User: The target is a ketosteroid isomerase-related protein from Actinomycetes: MRTPEETVRAVAAGVCRLMRGGLTDAEETAQLDALAACYAEETDVCHPFDPVGGTPLRSRAALREHFGAGGRPAGVERYDVVDDRVHLTPDPEVVVFEFRYAGVIDGRAFTLPCIFVVRVRDGEIVESRDYVDHLAGARAFGRLPALAAALTAAQPT
The starting antibody Fv is: VH: QVQLQESGPGLVKPSETLSLTCTVSGGSISIGNVYWGWIRQPPGKGLEWIGSIDYSGNTKYNPSLKSRVTISVDTSKNQFSLKMNSMTAADTAVYYCARDSRLPPEDPYSSSTYAFDYWGQGTLVTVSS VL: QSALTQPPSVSGAPGQRVAISCTGSSAPIFLQPPYHWYQQLPRTAPKLLIYGDSNRPSGVPDRFSGSQSGTSASLVITGLQPEDEADYFCQSKGGFRGRIVFGTGTKVTVL

Modelled complex:
């Protein structure tokens, strides 16, 4: 049975594996299955810093779809977890995972700070709040114009 | 000037295998940051990606077609090929080969991306008894 | 497999502005792949018109422009000309598996 620390580290490592590329279709499928397996069948994952109001993910199947929907920039040269720390809390199920993604895209270095506040039960994530620096992500992935357009277009009618 | 030309039979009987070849001229098929793709278009309908291959033989396939599609590359002939098994009338279409190239952005806030910048003329394949 | 949704047709008089929408995935903005646009003149192969949401290849007139705003991409033609009468397809790339998905296509008619 994975510890809470092992579980949260497996999620970040799996994301890096997908972002580095070079996988066959079968290997990609297996990695997505392994990422989804880090989460309980019923779970509650949200991204509180999503600037356009992300939708909570309530099942392992939704997490698999979420990880599979993401795009890999064409120019990824390196994609790693750095400066990672797992902070224990008085609740043995709850950990705070502080880390950064870091790497090189199109010859330019980037960092993407993250803090995940995660409840792990029996080696599976049952609740997570993923605080991601979406602006740093948009800069790193060359998506700042798309983000700006989305923010200006999000006015209700 | 890179040019692509499809070749192969225009008529295929039901249940038989389609075999098409794309010949690349005006440039080498053995180039990095490029995928060589097959796309089809049923008459009067939209475009459907079949699959792609790089010069090293790494393939990607449309999941809906993967079970009956094989794409291969022959660098010595500057060609890549499509085989599609178990053809039916629903497979009648114009078949295109195309080059999926990594293109640079025009602005400093965007990243490079792959897009189909060169297309063959297309070849109509009819599936009929 | 989901296709990207486009209106089946749009029309305009010469000199007018037309816009074509392309609606697709719900991935977070910074993880969404960019959109590309292809022009297909009658009985010809598609031609790359816009790549990476807004970039124009050499030789494409500046009256063609593109943008993306989350789950929706747009192609705009200003100063519409008779030679712009064609089918237009958006294209995106889904997931880490590199699945290529085309839009349903839009016929532009010049009145």
């Amino acid at each position: 049975m994975r510890t809470p620390e092992e579980t949260v580290r497996a999620v970040a490592a799996g994301v890096c594996r997908l972002m580095r590329g070079g996988l066959t279709d079968a290997e990609e499928t297996a990695q997505l299955d392994a990422l989804a397996a880090c989460y309980a069948e019923e779970t509650d994952v949200c991204h509180p810093f999503d600037p356009v109001g992300g939708t909570p993910l309530r099942s392992r199947a939704a997490l698999r779809e979420h990880f599979g929907a993401g795009g890999r920039p064409a120019g990824v040269e390196r994609y790693d977890v750095v400066d990672d720390r797992v902070h224990l809390t008085p609740d043995p199920e709850v950990v705070v995972f502080e880390f950064r993604y870091a790497g090189v895209i199109d010859g330019r270095a980037f960092t993407l700070p993250c803090i995940f506040v995660v409840r792990v039960r029996d080696g599976e994530i049952v609740e997570s709040r993923d605080y991601v620096d979406h602006l740093a992500g948009a800069r790193a992935f060359g998506r700042l114009p798309a983000l700006a357009a989305a923010l200006t277009a999000a006015q209700p009618t | 000037q890179v040019q692509l030309q499809e070749s192969g039979p225009g008529l295929v009987k039901p249940s038989e295998t389609l075999s098409l070849t794309c010949t690349v001229s005006g440039g080498s098929i053995s180039i990095g940051n490029v995928y060589w793709g097959w796309i089809r278009q049923p008459p009067g309908k939209g475009l459907e990606w079949i699959g792609s291959i790089d010069y090293s033989g790494n393939t990607k396939y449309n999941p809906s077609l993967k079970s009956r599609v094989t794409i291969s590359v022959d660098t010595s002939k500057n060609q890549f090929s499509l085989k599609m098994n178990s053809m039916t009338a629903a497979d009648t279409a114009v078949y295109y080969c195309a080059r999926d190239s990594r293109l640079p952005p025009e602005d400093p806030y965007s990243s490079s991306t792959y897009a189909f910048d060169y297309w063959g003329q297309g070849t109509l394949v009819t599936v009929s008894s | 497999q989901s296709a990207l949704t486009q209106p089946p047709s749009v029309s305009g008089a010469p000199g007018q502005r037309v816009a074509i929408s392309c609606t697709g995935s719900s991935a977070p903005i910074f993880l969404q792949p960019p959109y590309h646009w292809y022009q297909q003149l009658p009985r010809t192969a598609p031609k790359l018109l816009i790549y990476g949401d807004s970039n124009r290849p050499s030789g494409v007139p500046d009256r063609f422009s593109g943008s993306q705003s989350g789950t929706s991409a747009s192609l705009v033609i200003t100063g519409l000309q008779p030679e712009d009468e064609a089918d237009y397809f958006c294209q995106s790339k889904g997931g880490f598996r590199g699945r290529i998905v085309f839009g349903t296509g839009t016929k532009v008619t010049v009145l």
Where does it sit?

Expert: All structures and binding outcomes here are computer predictions, not measurements. Numbering is sequential along each chain; H: and L: mark the heavy and light chains, and target residues have no prefix. CDR-L1 lies against the helical stretch from H134 to A150, CDR-L3 meets L18, M19 and the G70–R72 loop, and CDR-H3 reaches A74, D106 and P145.

User: In the first trial, how do Y to R at position H:109 and F to Y at L:96 alter the interaction?

Expert: The predicted interaction is essentially unaltered. H:R109 keeps P145 but loses L144, while L:Y96 adds contact with E28 and a hydrogen bond to the F67 backbone. The parent sequence, our best so far, stays.

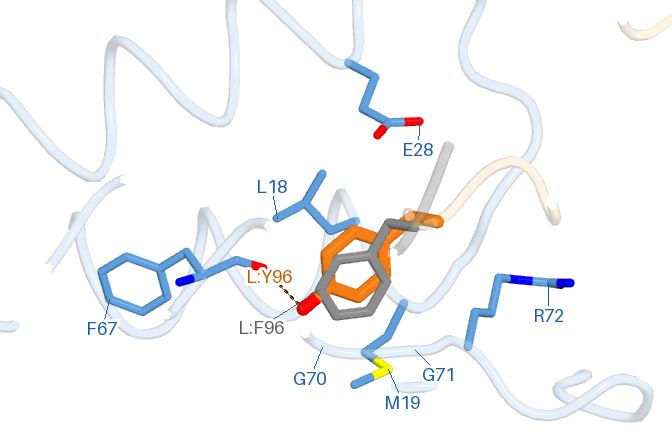
F to Y at L:96 near L18, M19 and F67, with the old side chain gray, the new orange and target residues blue. Throughout, dashed lines are the polar contacts of just the one model drawn; the text goes by what most predictions agree on, which may be fewer bonds.

User: True or false: S to P at H:111 with I to L at L:29 favors binding.

Expert: False; predicted binding weakens. H:P111 trades a hydrogen bond to the F141 backbone for contact with F141 and G142, and L:L29 loses A150. Proline's rigidity may suit this loop poorly.

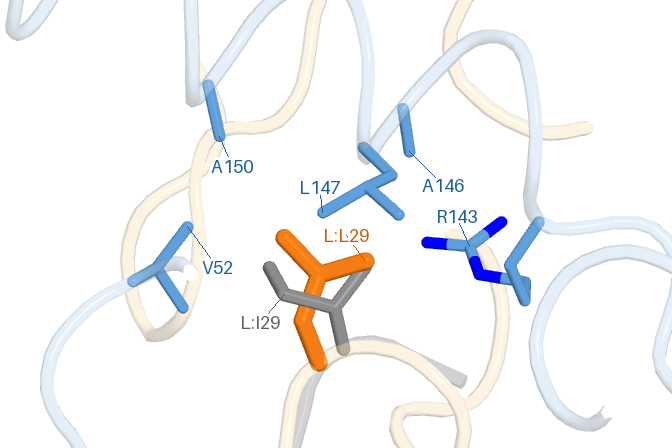
I to L at L:29, beside A146, L147 and A150.

User: What's the verdict on R to A at H:102 with R to V at L:97?

Expert: Indifferent: no real predicted change. H:A102 gives up the D106 salt bridge, while L:V97 stays against E28 and adds a hydrogen bond through its backbone. Neither arginine looks essential here.

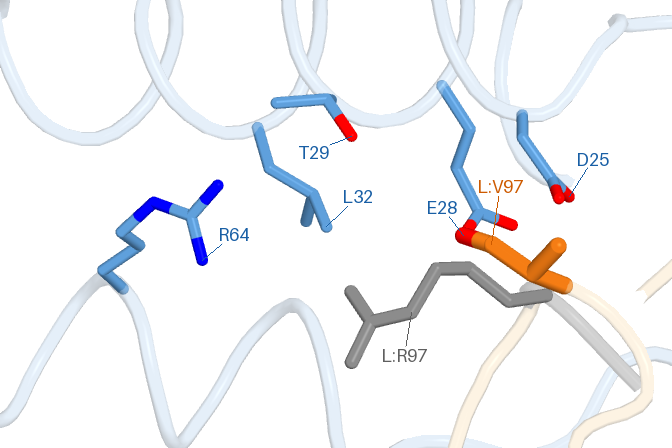
R to V at L:97, near D25 and E28.

User: Does R to N at H:102 with F to S at L:30 raise, lower or preserve binding?

Expert: It preserves predicted binding. H:N102 leaves the interface. L:S30 loses V132 and F141 but hydrogen-bonds to H134, and L:P28 shifts toward H47, D50 and H134, perhaps compensating for the missing ring.

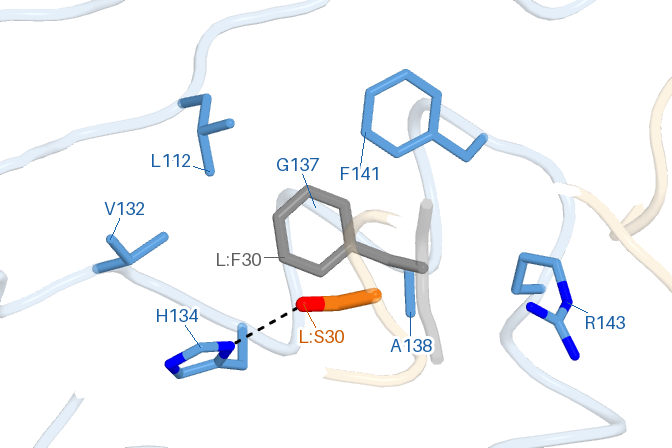
F to S at L:30, among V132, H134 and F141.

User: How do L to V at L:31 and P to Q at L:33 affect the interaction?

Expert: The modelled interaction is much the same. L:V31 retains F141 and the backbone hydrogen bond to G71, which needs no particular side chain. L:Q33 bonds to the R72 backbone, where proline only grazed R143.

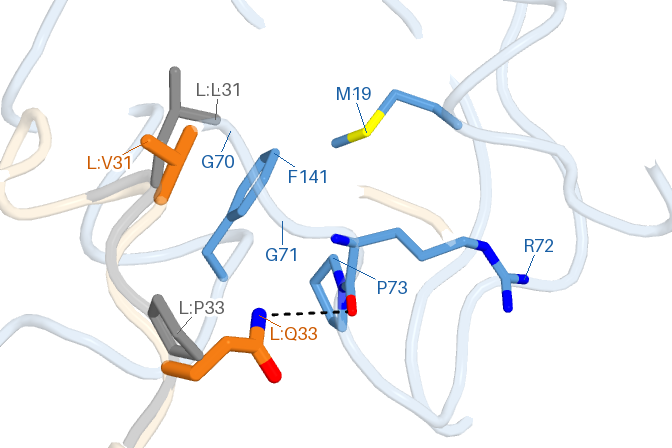
L to V at L:31 and P to Q at L:33, around G71, R72 and F141.

User: True or false: Y to N at H:109 with F to R at L:96 helps binding.

Expert: False; predicted binding is about level. H:N109 loses L144 and P145. L:R96 sheds M19, G71 and R72 but hydrogen-bonds to the F67 and G70 backbones, possibly offsetting the lost packing.

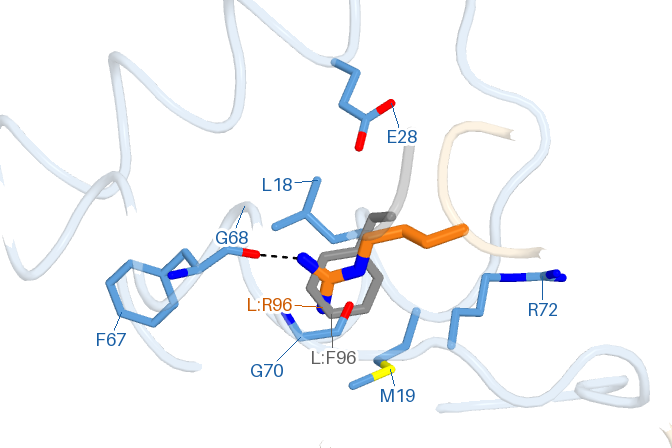
F to R at L:96, near L18, F67 and G70.

User: Your verdict on I to L at L:29 with F to Y at L:96?

Expert: Indifferent, by prediction. L:L29 again loses A150, and L:Y96 just reproduces phenylalanine's contacts. Since leucine is tolerated here, H:P111 becomes the likelier cause of the earlier drop.

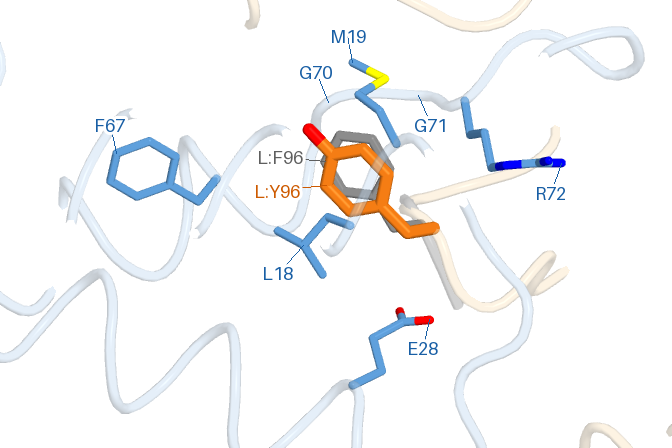
F to Y at L:96, beside L18, M19 and R72.

User: Does S to I at H:111 with Q to L at L:32 raise, lower or preserve binding?

Expert: It raises predicted binding, and this pair enters the parent sequence. H:I111 replaces serine's hydrogen bond with packing against I105, D106, F141 and G142, while L:L32 keeps the backbone bond to R143. Burying a branched hydrophobic side chain plausibly helps, though neither mutation is tested alone.

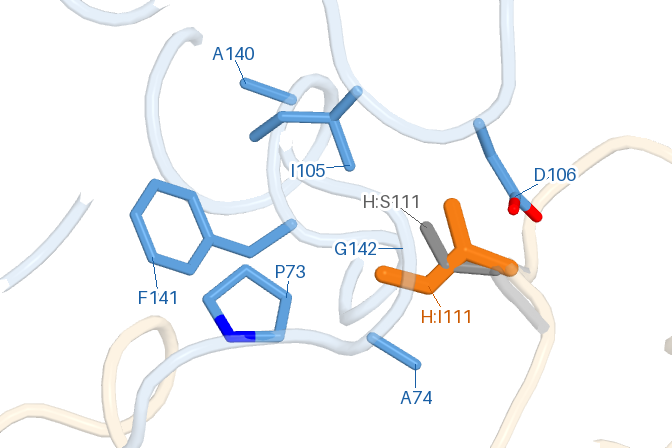
S to I at H:111, among I105, D106, F141 and G142.

User: How do S to N at H:112 and P to H at L:28 alter the interaction?

Expert: The predicted interaction is diminished. H:N112 retains serine's hydrogen bonding to D106, but L:H28 loses proline's faint contacts with D50, H66 and H134, and L:I29 leaves V52. Proline may help shape CDR-L1.

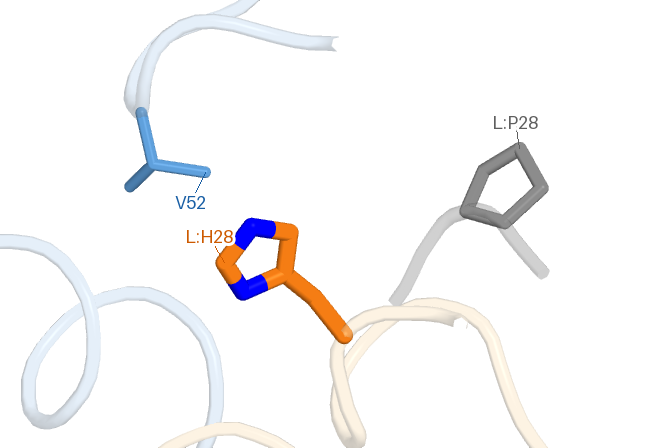
P to H at L:28 with V52 drawn, the old binder overlaid on the new pose.

User: True or false: S to R at H:112 with F to Y at L:96 favors binding.

Expert: True, as predicted, and both join the parent sequence. H:R112 gives up hydrogen bonding and only brushes D106. L:Y96 gains E28 and the F67 backbone bond, while L:P33 and L:P34 engage R143. Tyrosine made those same contacts earlier without benefit, so it cannot simply take the credit.

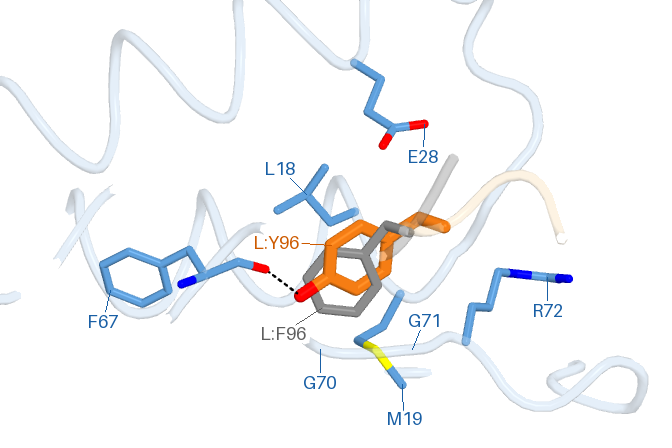
F to Y at L:96, with E28, F67 and R72.

User: What's the verdict on E to T at H:106 with L to F at L:31?

Expert: Favorable: stronger predicted binding, so both are carried forward. H:106 makes no lasting contact either way. L:F31 keeps the G71 backbone bond and adds H66, F67 and G70. Its ring nestling beside target aromatics is a plausible cause, though removing the glutamate's charge could contribute.

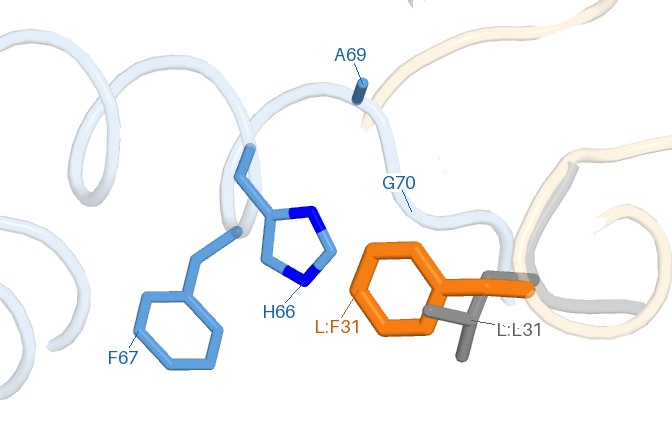
L to F at L:31, beside H66, F67 and G70.

User: Does P to G at L:33 with D to N at L:53 raise, lower or preserve binding?

Expert: It lowers predicted binding sharply. L:G33 keeps its backbone bond to R143 but loses G70 and G71. Uncharged L:N53 loses the R143 salt bridge and A146, and L:I29 no longer bonds to R143. A floppier loop and the missing charge may both loosen the grip on this arginine.

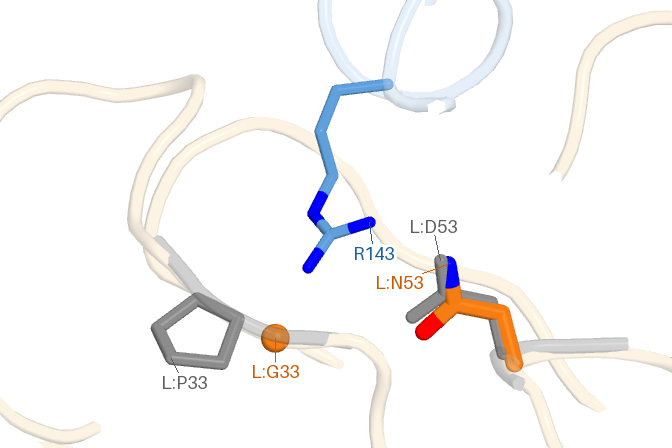
P to G at L:33 and D to N at L:53 with R143, the old binder overlaid on the new pose.

User: How do G to L at L:95 and R to M at L:97 affect the interaction?

Expert: The computed interaction hardly changes, so the parent sequence stands. L:L95 takes up L18 and M19 as L:Y96 moves from them to T29 and L32. L:M97 loses the D25 salt bridge but bonds through its backbone to E28. Contacts seem to be exchanged with no net gain.

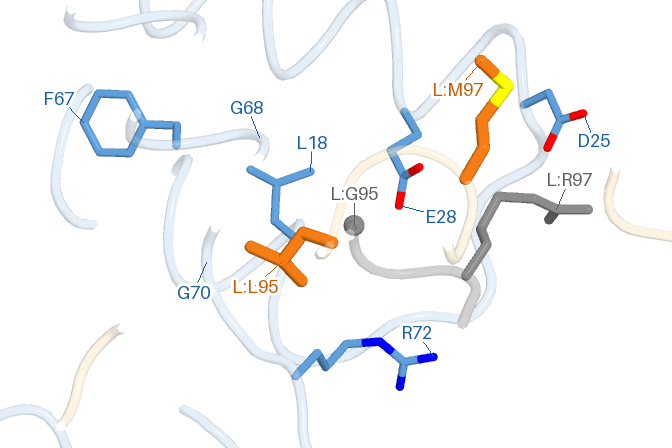
G to L at L:95 and R to M at L:97, near L18, D25 and E28.

User: True or false: Y to A at H:109 with S to N at L:26 favors binding.

Expert: False; predicted binding is largely unaffected. H:A109 keeps P145 and loses L144, while L:N26 turns a glancing contact with T55 into a hydrogen bond. The ring at H:109 again looks dispensable.

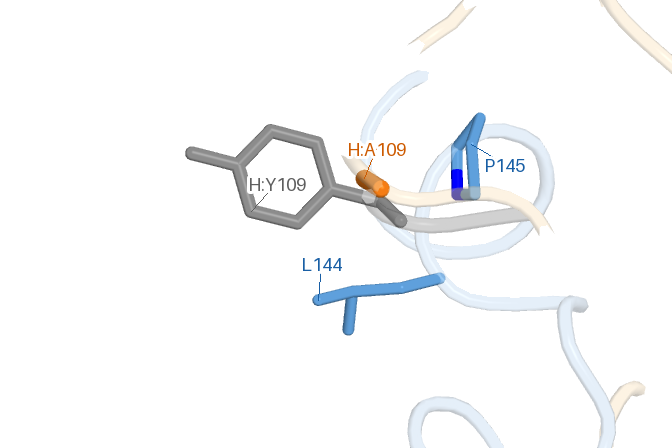
Y to A at H:109, beside L144 and P145.

User: Your verdict on F to R at L:30 with L to F at L:32?

Expert: Unfavorable: much weaker predicted binding. L:R30 loses V132, H134 and A138, L:F32 loses A69, and neighboring L:P28 and L:I29 shed contacts too. Serine was tolerated at L:30 earlier, so the trouble may be arginine's length and charge in a largely nonpolar patch, or the extra bulk at L:32.

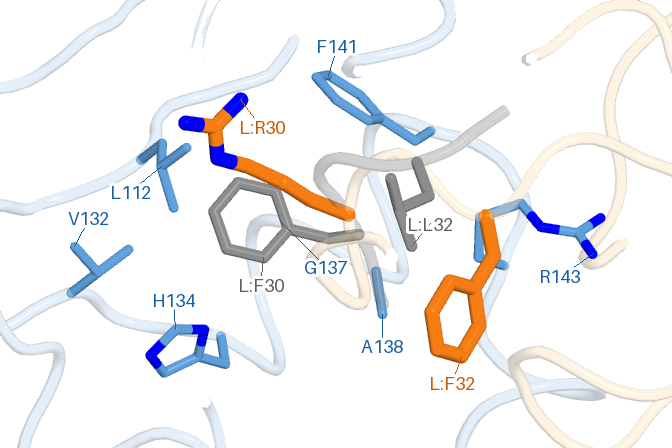
F to R at L:30, among V132, H134, A138 and F141.

User: Does R to Q at H:102 with P to S at L:28 raise, lower or preserve binding?

Expert: It lowers predicted binding greatly. H:Q102 trades the D106 salt bridge for contact with A74. L:S28 loses H47 and H134 and only skims D50, while L:F31 leaves F67. Earlier pairs tolerated losing H:R102, which points toward the proline as the costlier loss.

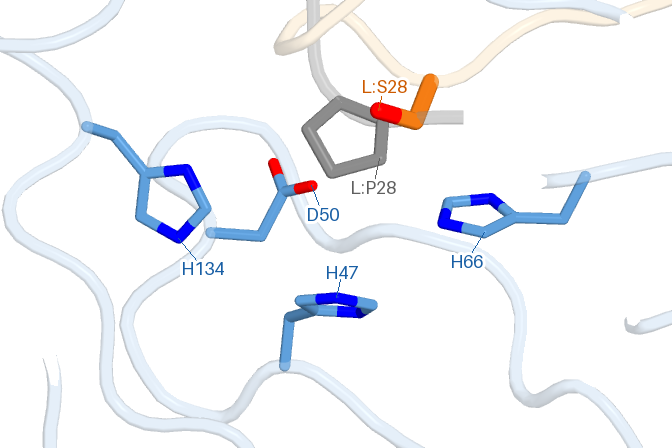
P to S at L:28, near H47, D50 and H134.

User: Which design is best overall?

Expert: The parent sequence carrying H:T106, H:I111, H:R112, L:F31, L:L32 and L:Y96, which has a confidently modelled interface and is predicted to bind far better than the start: VH: QVQLQESGPGLVKPSETLSLTCTVSGGSISIGNVYWGWIRQPPGKGLEWIGSIDYSGNTKYNPSLKSRVTISVDTSKNQFSLKMNSMTAADTAVYYCARDSRLPPTDPYSIRTYAFDYWGQGTLVTVSS VL: QSALTQPPSVSGAPGQRVAISCTGSSAPIFFLPPYHWYQQLPRTAPKLLIYGDSNRPSGVPDRFSGSQSGTSASLVITGLQPEDEADYFCQSKGGYRGRIVFGTGTKVTVL

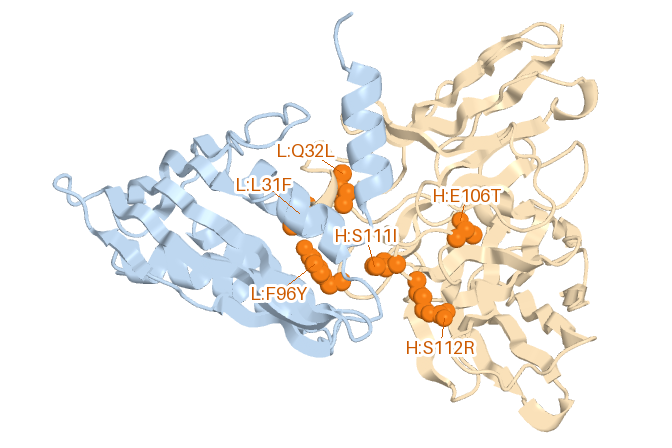
The whole final complex, target pale blue and binder pale orange, with side chains that differ from the start as orange spheres.

User: What does this target want from a binder?

Expert: With mutations always paired, individual roles remain inferences. The predictions favor a firm, mostly hydrophobic CDR-L1: proline at L:28 against H47 and H134, phenylalanine at L:30 by V132 and F141, another at L:31 by H66 and F67, leucine at L:32 and proline at L:33. This loop's backbone holds R143, together with an acidic side chain at L:53. Isoleucine suits H:111 beside F141, and tyrosine suits L:96 over L18 and M19, while H:109 and L:97 accept varied side chains.

The predictions argue against replacing L:P28, putting proline at H:111, combining glycine at L:33 with a neutral L:53, or pairing arginine at L:30 with phenylalanine at L:32.